Client: A phenylalanine stands on a strand at this site, among other nonpolar side chains and charged loop residues. The target is chorismate lyase from Rhodogorgonaceae, and the design is a helical minibinder of 78 residues.

Target: MTLRKHFISFYIINRSNLSKNLHNIPITWRLIIIGQGSFTQNLNSITGEKIYVELVSQKVKINRLNPLTNHTIRRVWIKNKQGNKLAFAESYWNQSDRFFANLTSEQPIGKSLIEFETDFYKEIQQIEYGHSYLLEKAFRTQEPIWSRKYSIWHDSRPIATIREFFSNELIKYLI

Starting binder: DEEEREKVEAYIFALRRMIKKMEELLRQGYVTQEDVDYFYRVLDILREGKRSLDEYEDLVREAFRRLQEAQAEAARRQ

Folding the sequences together gives this model.
Amino acid sequence: MTLRKHFISFYIINRSNLSKNLHNIPITWRLIIIGQGSFTQNLNSITGEKIYVELVSQKVKINRLNPLTNHTIRRVWIKNKQGNKLAFAESYWNQSDRFFANLTSEQPIGKSLIEFETDFYKEIQQIEYGHSYLLEKAFRTQEPIWSRKYSIWHDSRPIATIREFFSNELIKYLI
Amino acid sequence: DEEEREKVEAYIFALRRMIKKMEELLRQGYVTQEDVDYFYRVLDILREGKRSLDEYEDLVREAFRRLQEAQAEAARRQ
Repeated sequence: MTLRKHFISFYIINRSNLSKNLHNIPITWRLIIIGQGSFTQNLNSITGEKIYVELVSQKVKINRLNPLTNHTIRRVWIKNKQGNKLAFAESYWNQSDRFFANLTSEQPIGKSLIEFETDFYKEIQQIEYGHSYLLEKAFRTQEPIWSRKYSIWHDSRPIATIREFFSNELIKYLI
Repeated sequence: DEEEREKVEAYIFALRRMIKKMEELLRQGYVTQEDVDYFYRVLDILREGKRSLDEYEDLVREAFRRLQEAQAEAARRQ
């Protein structure tokens, strides 16, 4: 089940107009949404708590006509020690990509990339604000949810695409 | 088709969240019943199922714009 068909966006910022629309993102959310580096490490620093990854699914999407285009799709909850869901992340990468070969079920993607001791760059593709039955139930909220989609780049090549959906609980740690 | 039906249900869910917020603003005196009635008309259109998904998206986005304006006006008056 993909969250995209259950997530209804009513505010969308694309990469082409990000700088012009940055002021439409509340200032507290800008730190989370536009931030570089590992989301889980940043969240650990903000909250002062250990951050856990719960694997929901990790599947290979097979293209039988061209197996070199096989991609892994990984879905996780990012949680605090009390089990509260702070974010949902959906990640896509080429099945054969060496950067993700050793990724464990409980390891954040950002931490896996740090092990290679090389520079990675996030390029934000899209920011959304909308409603989702499943996410609002999981986050125990009735408020709309901020989401971002970005590509991770290495050596001028995209190596992964990630879409994150953020719990409103994150704001409590920033105030 | 099943995928379309699921998308329409997602639009209905989003609209019901907005209606709840608008009814709160109505009780507080920041909007009129006519403002709220617009949202119920959009809900009826979605339930009829006779329009395209693009039309539903436009309707829901307009509803959200109206809610945001109402919330901003309410915040200025507090």

Consultant: That is target Phe10, which meets binder Met18 from helix 1 and Phe64 from helix 3. Helix 1 supplies the rest of the starting interface. Every structure and change in binding discussed here is computed, not measured.

Client: Would changing binder alanine 14 to glycine hurt how it sticks to the target?

Consultant: Yes, it's predicted to hurt. Ala14, in helix 1, rests against target His131, and with glycine no reliable pose emerges. Losing the methyl group probably costs both packing and helix stability. The starting design remains the current lead.

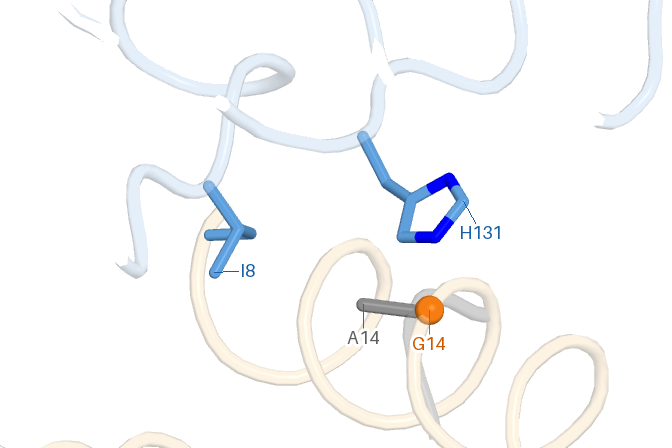
Alanine 14 to glycine, laid onto the earlier pose near target Ile8 and His131, with the old side chain gray, the new orange and target residues blue. Each close-up shows one of several predicted models, with close polar atoms joined by dashes; the description keeps to bonds found in a majority of the models.

Client: Does changing tyrosine 11 to phenylalanine and phenylalanine 13 to tyrosine leave binding unchanged?

Consultant: No, predicted binding goes up. In helix 1, position 11 sheds a hydroxyl and still lies against target Ile8. Position 13 keeps its contacts with target His131, Ser132, Tyr133 and Glu136 and adds a hydrogen bond to Glu136, which loses its salt bridge to binder Arg17. Each ring plausibly suits its partner better, but neither replacement can be credited alone. Both enter the current lead.

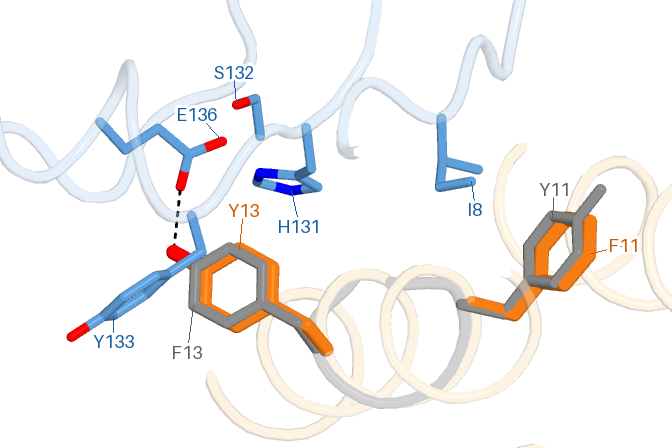
Tyrosine 11 to phenylalanine and phenylalanine 13 to tyrosine, with target Ile8, His131, Ser132, Tyr133 and Glu136.

Client: What happens to binding in the lysine 7 to histidine variant?

Consultant: It is predicted to go up. This helix 1 position trades contact with target Ile8 for target His6, where a compact ring may fit better than a flexible, charged chain. Elsewhere, binder Glu3 gains a salt bridge to target Lys5, and binder Arg61 meets target Ile12. His7 is kept.

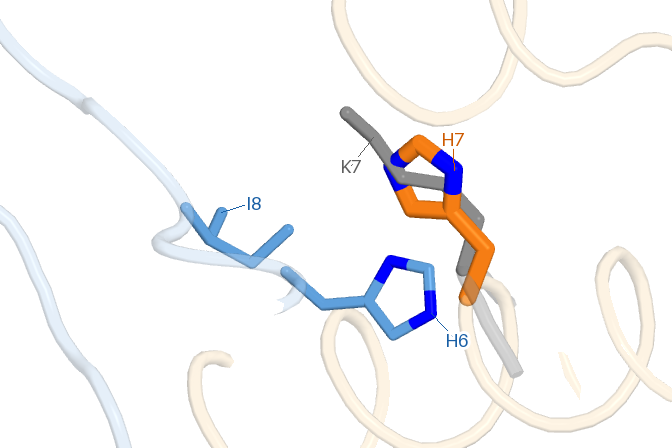
Lysine 7 to histidine, with target His6 and Ile8.

Client: Would you expect glutamate 57 to glutamine to destabilise the complex?

Consultant: No, the complex is predicted to be stabilised. Binder Glu57, in helix 3, has no lasting contact with the target, whereas glutamine hydrogen-bonds to the backbone of target Ser9. Its amide can donate a hydrogen bond as a carboxylate cannot, which may suit that strand. Binder Arg61 gives up its own bond to that backbone and its contact with target Ile12. Gln57 joins the current lead.

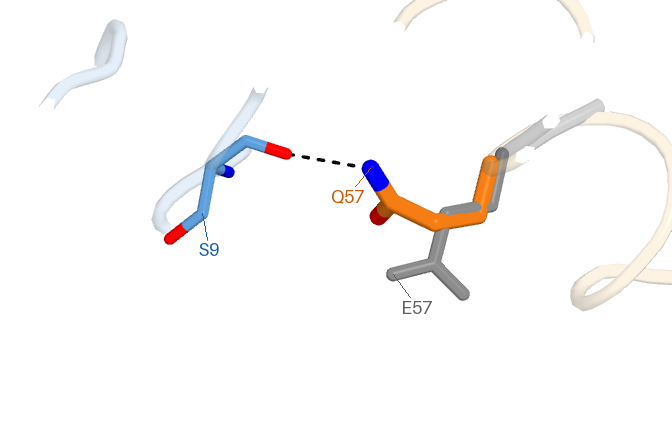
Glutamate 57 to glutamine, with target Ser9.

Client: Comment on whether phenylalanine 11 to leucine, alanine 14 to aspartate and lysine 21 to isoleucine together favour or disfavour binding.

Consultant: They strongly disfavour predicted binding, and the binder sits differently. Along helix 1, Leu11 loses hold of target Ile8. Asp14 still touches Ile8 but exchanges target His131 for a hydrogen bond to the backbone of target Tyr133. Ile21 meets target Phe10, replacing a salt bridge to target Glu143. Putting a charge in a snug spot and removing an ion pair could both be costly, though their effects can't be separated. None is kept.

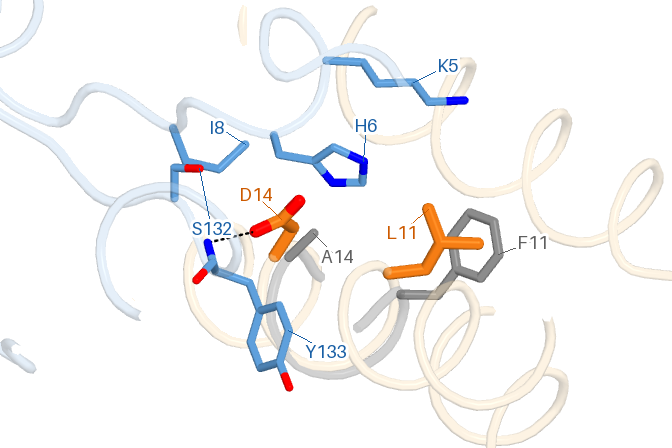
Alanine 14 to aspartate and phenylalanine 11 to leucine, with the old binder laid onto the new pose near target Lys5, His6, Ile8, Ser132 and Tyr133.

Client: Hypothetically, would alanine 14 to leucine, arginine 61 to histidine and phenylalanine 64 to leucine make binding worse or better?

Consultant: Far worse, by prediction. In the current lead, Ala14 nestles against target Ile8 and His131, while helix 3 residues Arg61 and Phe64 touch target Phe10, with Phe64 also reaching target Tyr129. The variant cannot be placed with confidence. Crowding at 14 or losing the ring at 64 might be responsible, but neither is isolated. The current lead stands.

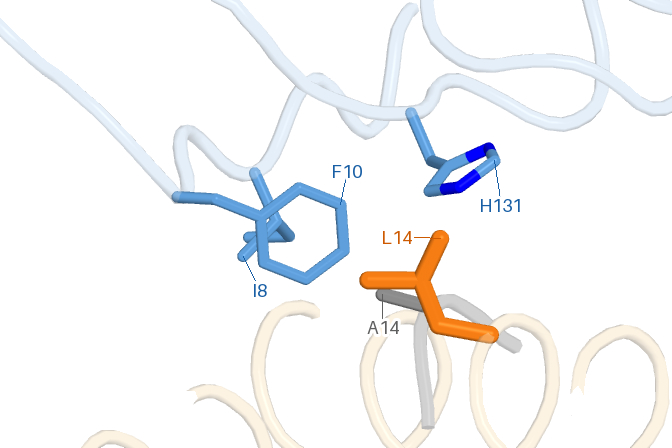
Alanine 14 to leucine, with target Ile8, Phe10 and His131.

Client: Would glutamate 3 to aspartate hurt the binder's grip?

Consultant: No, it's expected to help, actually. Near the start of helix 1, Asp3 preserves the salt bridge to target Lys5 and the hydrogen bond to target His6, and adds a backbone hydrogen bond with His6. The shorter acid may let that loop lie closer. It is carried forward.

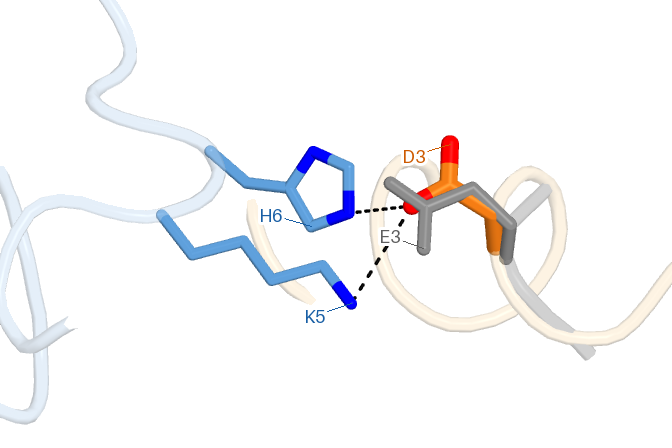
Glutamate 3 to aspartate, with target Lys5 and His6.

Client: Does phenylalanine 11 to glutamate leave binding unchanged?

Consultant: No, computed binding falls sharply. Glutamate still touches target Ile8, but a carboxylate is probably a poor substitute for a ring beside that hydrocarbon. Hydrogen bonds from binder Asp3 to target His6 and from binder Gln57 to target Ser9 also go, although binder Arg61 takes up the Ser9 backbone. Phe11 stays.

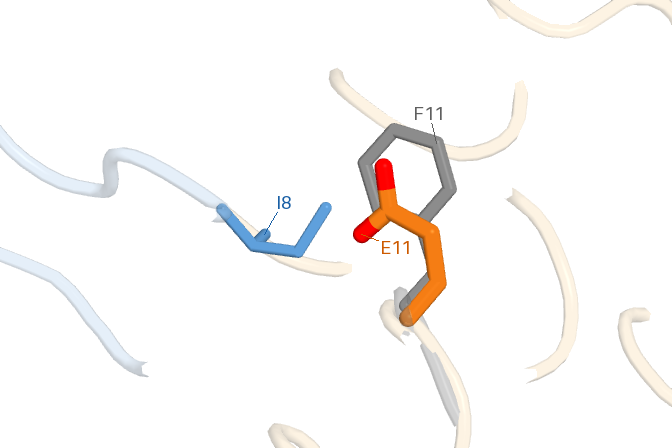
Phenylalanine 11 to glutamate, with target Ile8.

Client: What happens to binding with histidine 7 to leucine?

Consultant: It is predicted to go down. Binder His7 leans on target His6, while leucine only grazes target Lys5 and Ile8. Binder Asp3 also loses its hydrogen bonds with His6, so histidine may help hold this end of the helix against the loop. Added packing elsewhere apparently doesn't compensate, and the replacement is dropped.

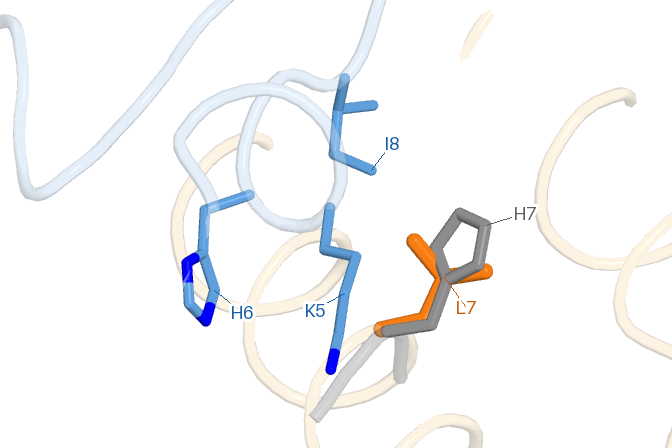
Histidine 7 to leucine, with target Lys5, His6 and Ile8.

Client: Would you expect phenylalanine 11 to methionine to destabilise the complex?

Consultant: Yes, the modelled complex is greatly destabilised. Methionine maintains contact with target Ile8, and binder Arg61 gains contacts with target Ser9 and Phe10, but binder Asp3 loses its backbone hydrogen bond with target His6. Those shifts hardly explain so large a drop. Perhaps being nonpolar isn't enough here, and a broad, rigid ring matters. The current lead is unchanged.

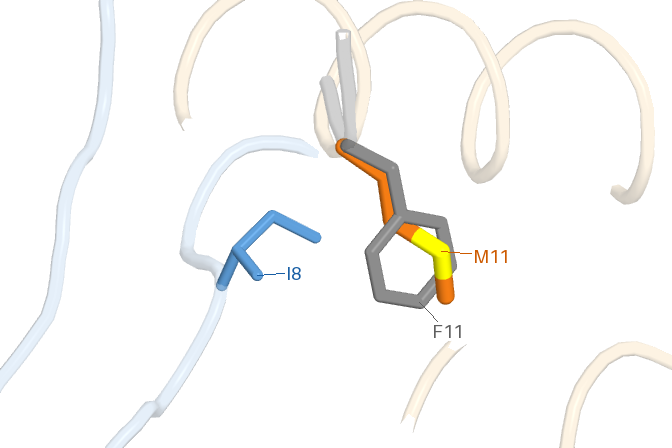
Phenylalanine 11 to methionine, with target Ile8.

Client: Does lysine 21 to glutamine favour or disfavour binding?

Consultant: It is predicted to disfavour binding heavily. Binder Lys21 pairs with target Glu143, whereas neutral glutamine finds no steady partner, which suggests the positive charge is important. At the other end of helix 1, Asp3 also loses its hydrogen bonds with target His6. Lys21 is retained.

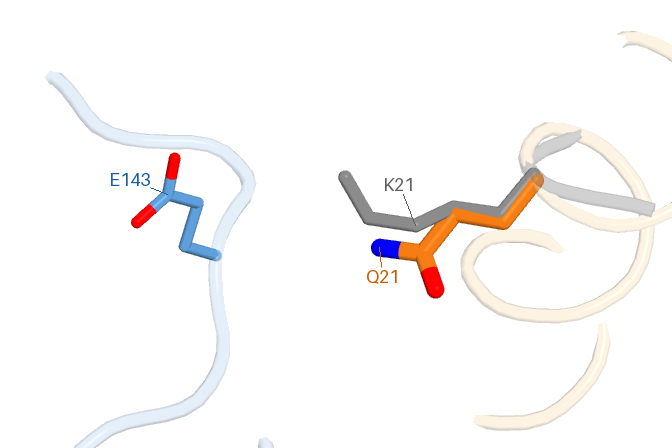
Lysine 21 to glutamine, with target Glu143.

Client: Hypothetically, would glutamate 48 to serine, arginine 61 to valine and phenylalanine 64 to tyrosine make this a worse binder or a better one?

Consultant: Better, in the predictions. Binder Arg61 only brushes target Ser9, Phe10 and Ile12, whereas valine settles against Phe10. Binder Tyr64 keeps the old ring's contacts with target Phe10 and Tyr129. Position 48, in helix 2, makes no sustained contact either way. Closer nonpolar packing around Phe10 is a plausible cause, but the credit belongs to the set. All three enter the current lead.

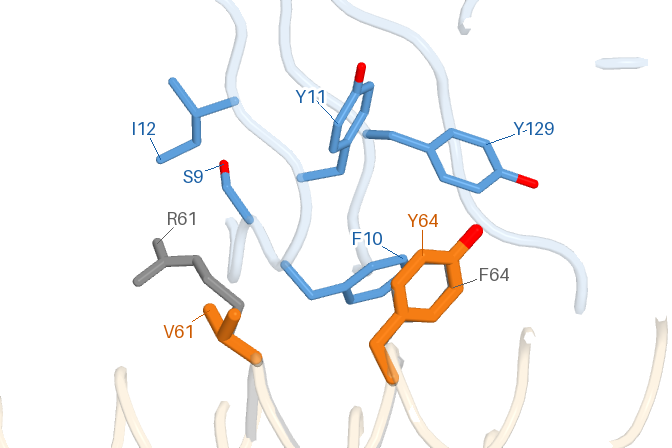
Phenylalanine 64 to tyrosine and arginine 61 to valine, with target Ser9, Phe10, Tyr11, Ile12 and Tyr129.

Client: Would lysine 20 to glutamate with aspartate 35 to glutamate hurt binding?

Consultant: No, no real effect is predicted. Lys20, in helix 1, hydrogen-bonds to target Gln142, which glutamate scarcely reaches, and binder Arg17 loses its bond to Gln142 too. Position 35, in helix 2, has no regular target partner before or after. Those hydrogen bonds seem to contribute little. The current lead stays as it is.

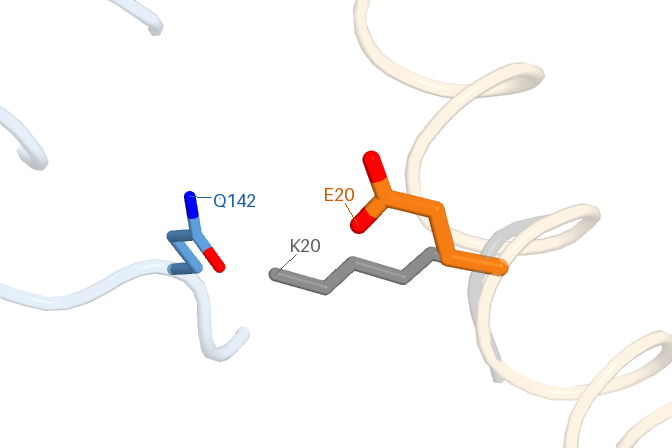
Lysine 20 to glutamate, with target Gln142.

Client: Does phenylalanine 11 to leucine, on its own, leave binding unchanged?

Consultant: No, modelled binding goes down. Both side chains sit against target Ile8, so the contacts don't show why. Leucine may cover it less well than a ring, consistent with the methionine and glutamate variants. Phe11 stays.

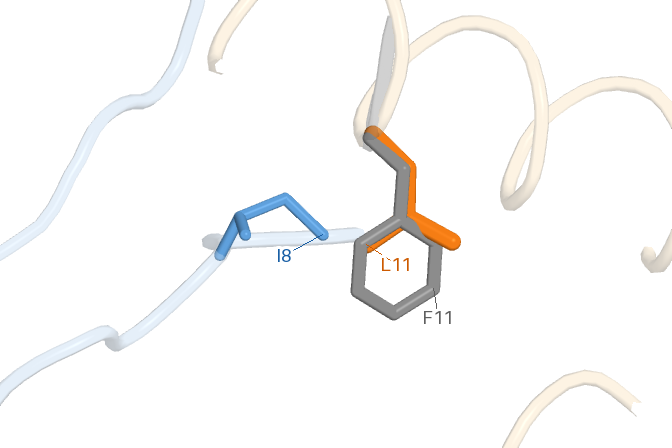
Phenylalanine 11 to leucine, with target Ile8.

Client: What happens to binding when lysine 21 to glutamine is combined with glutamine 57 to threonine?

Consultant: It is expected to fall steeply. In the current lead, Lys21 pairs with target Glu143 and Gln57 bonds to the backbone of target Ser9, but the variant yields no trustworthy pose. Gln21 alone is already very damaging in an earlier lead, so threonine's share is unknown. Neither is kept.

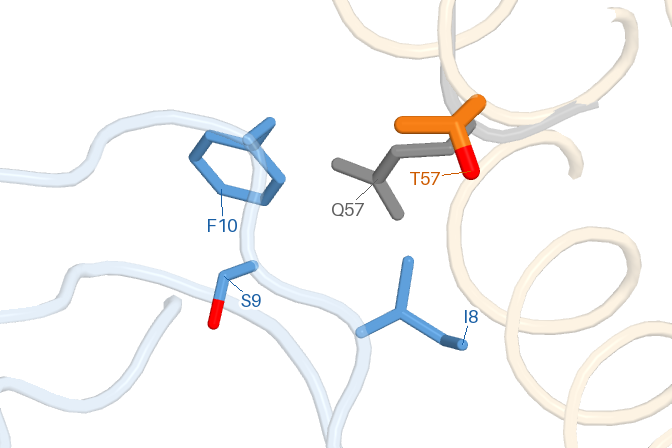
Glutamine 57 to threonine, laid onto the earlier pose near target Ile8, Ser9 and Phe10.

Client: Which design comes out best overall?

Consultant: The one carrying Asp3, His7, Phe11, Tyr13, Ser48, Gln57, Val61 and Tyr64. Its predicted binding is far better than the starting design's, and its interface is modelled with confidence.

Final binder: DEDEREHVEAFIYALRRMIKKMEELLRQGYVTQEDVDYFYRVLDILRSGKRSLDEYQDLVVEAYRRLQEAQAEAARRQ

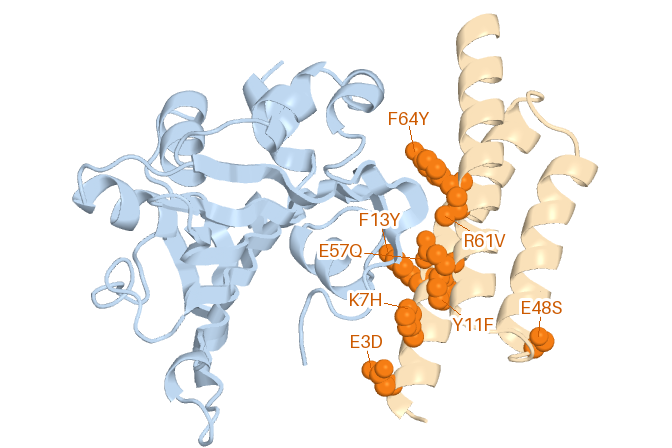
The whole final complex, with the target pale blue, the binder pale orange and side chains that differ from the start as orange spheres.

Client: So what does this target want from a binder?

Consultant: The predictions favour a helix held by charge at both ends: binder Asp3 and Glu6 facing target Lys5, and binder Lys21 facing target Glu143. Between them, they favour histidine at 7 against target His6, phenylalanine at 11 against target Ile8, and a small alanine at 14 against target Ile8 and His131. Binder Tyr13, adopted together with Phe11, offers target Glu136 a hydrogen bond.

From helix 3, they favour an amide at 57 for the backbone of target Ser9. Binder Val60, Val61 and Tyr64 join Met18 in giving target Phe10 a largely nonpolar cover.

Binder position 20 appears tolerant. For predicted binding, avoid neutralising Lys21, trading the ring at 11 for leucine, methionine or glutamate, or putting leucine at 7 or glycine at 14. Larger residues at 14 also look unfavourable, though they appear only alongside other replacements.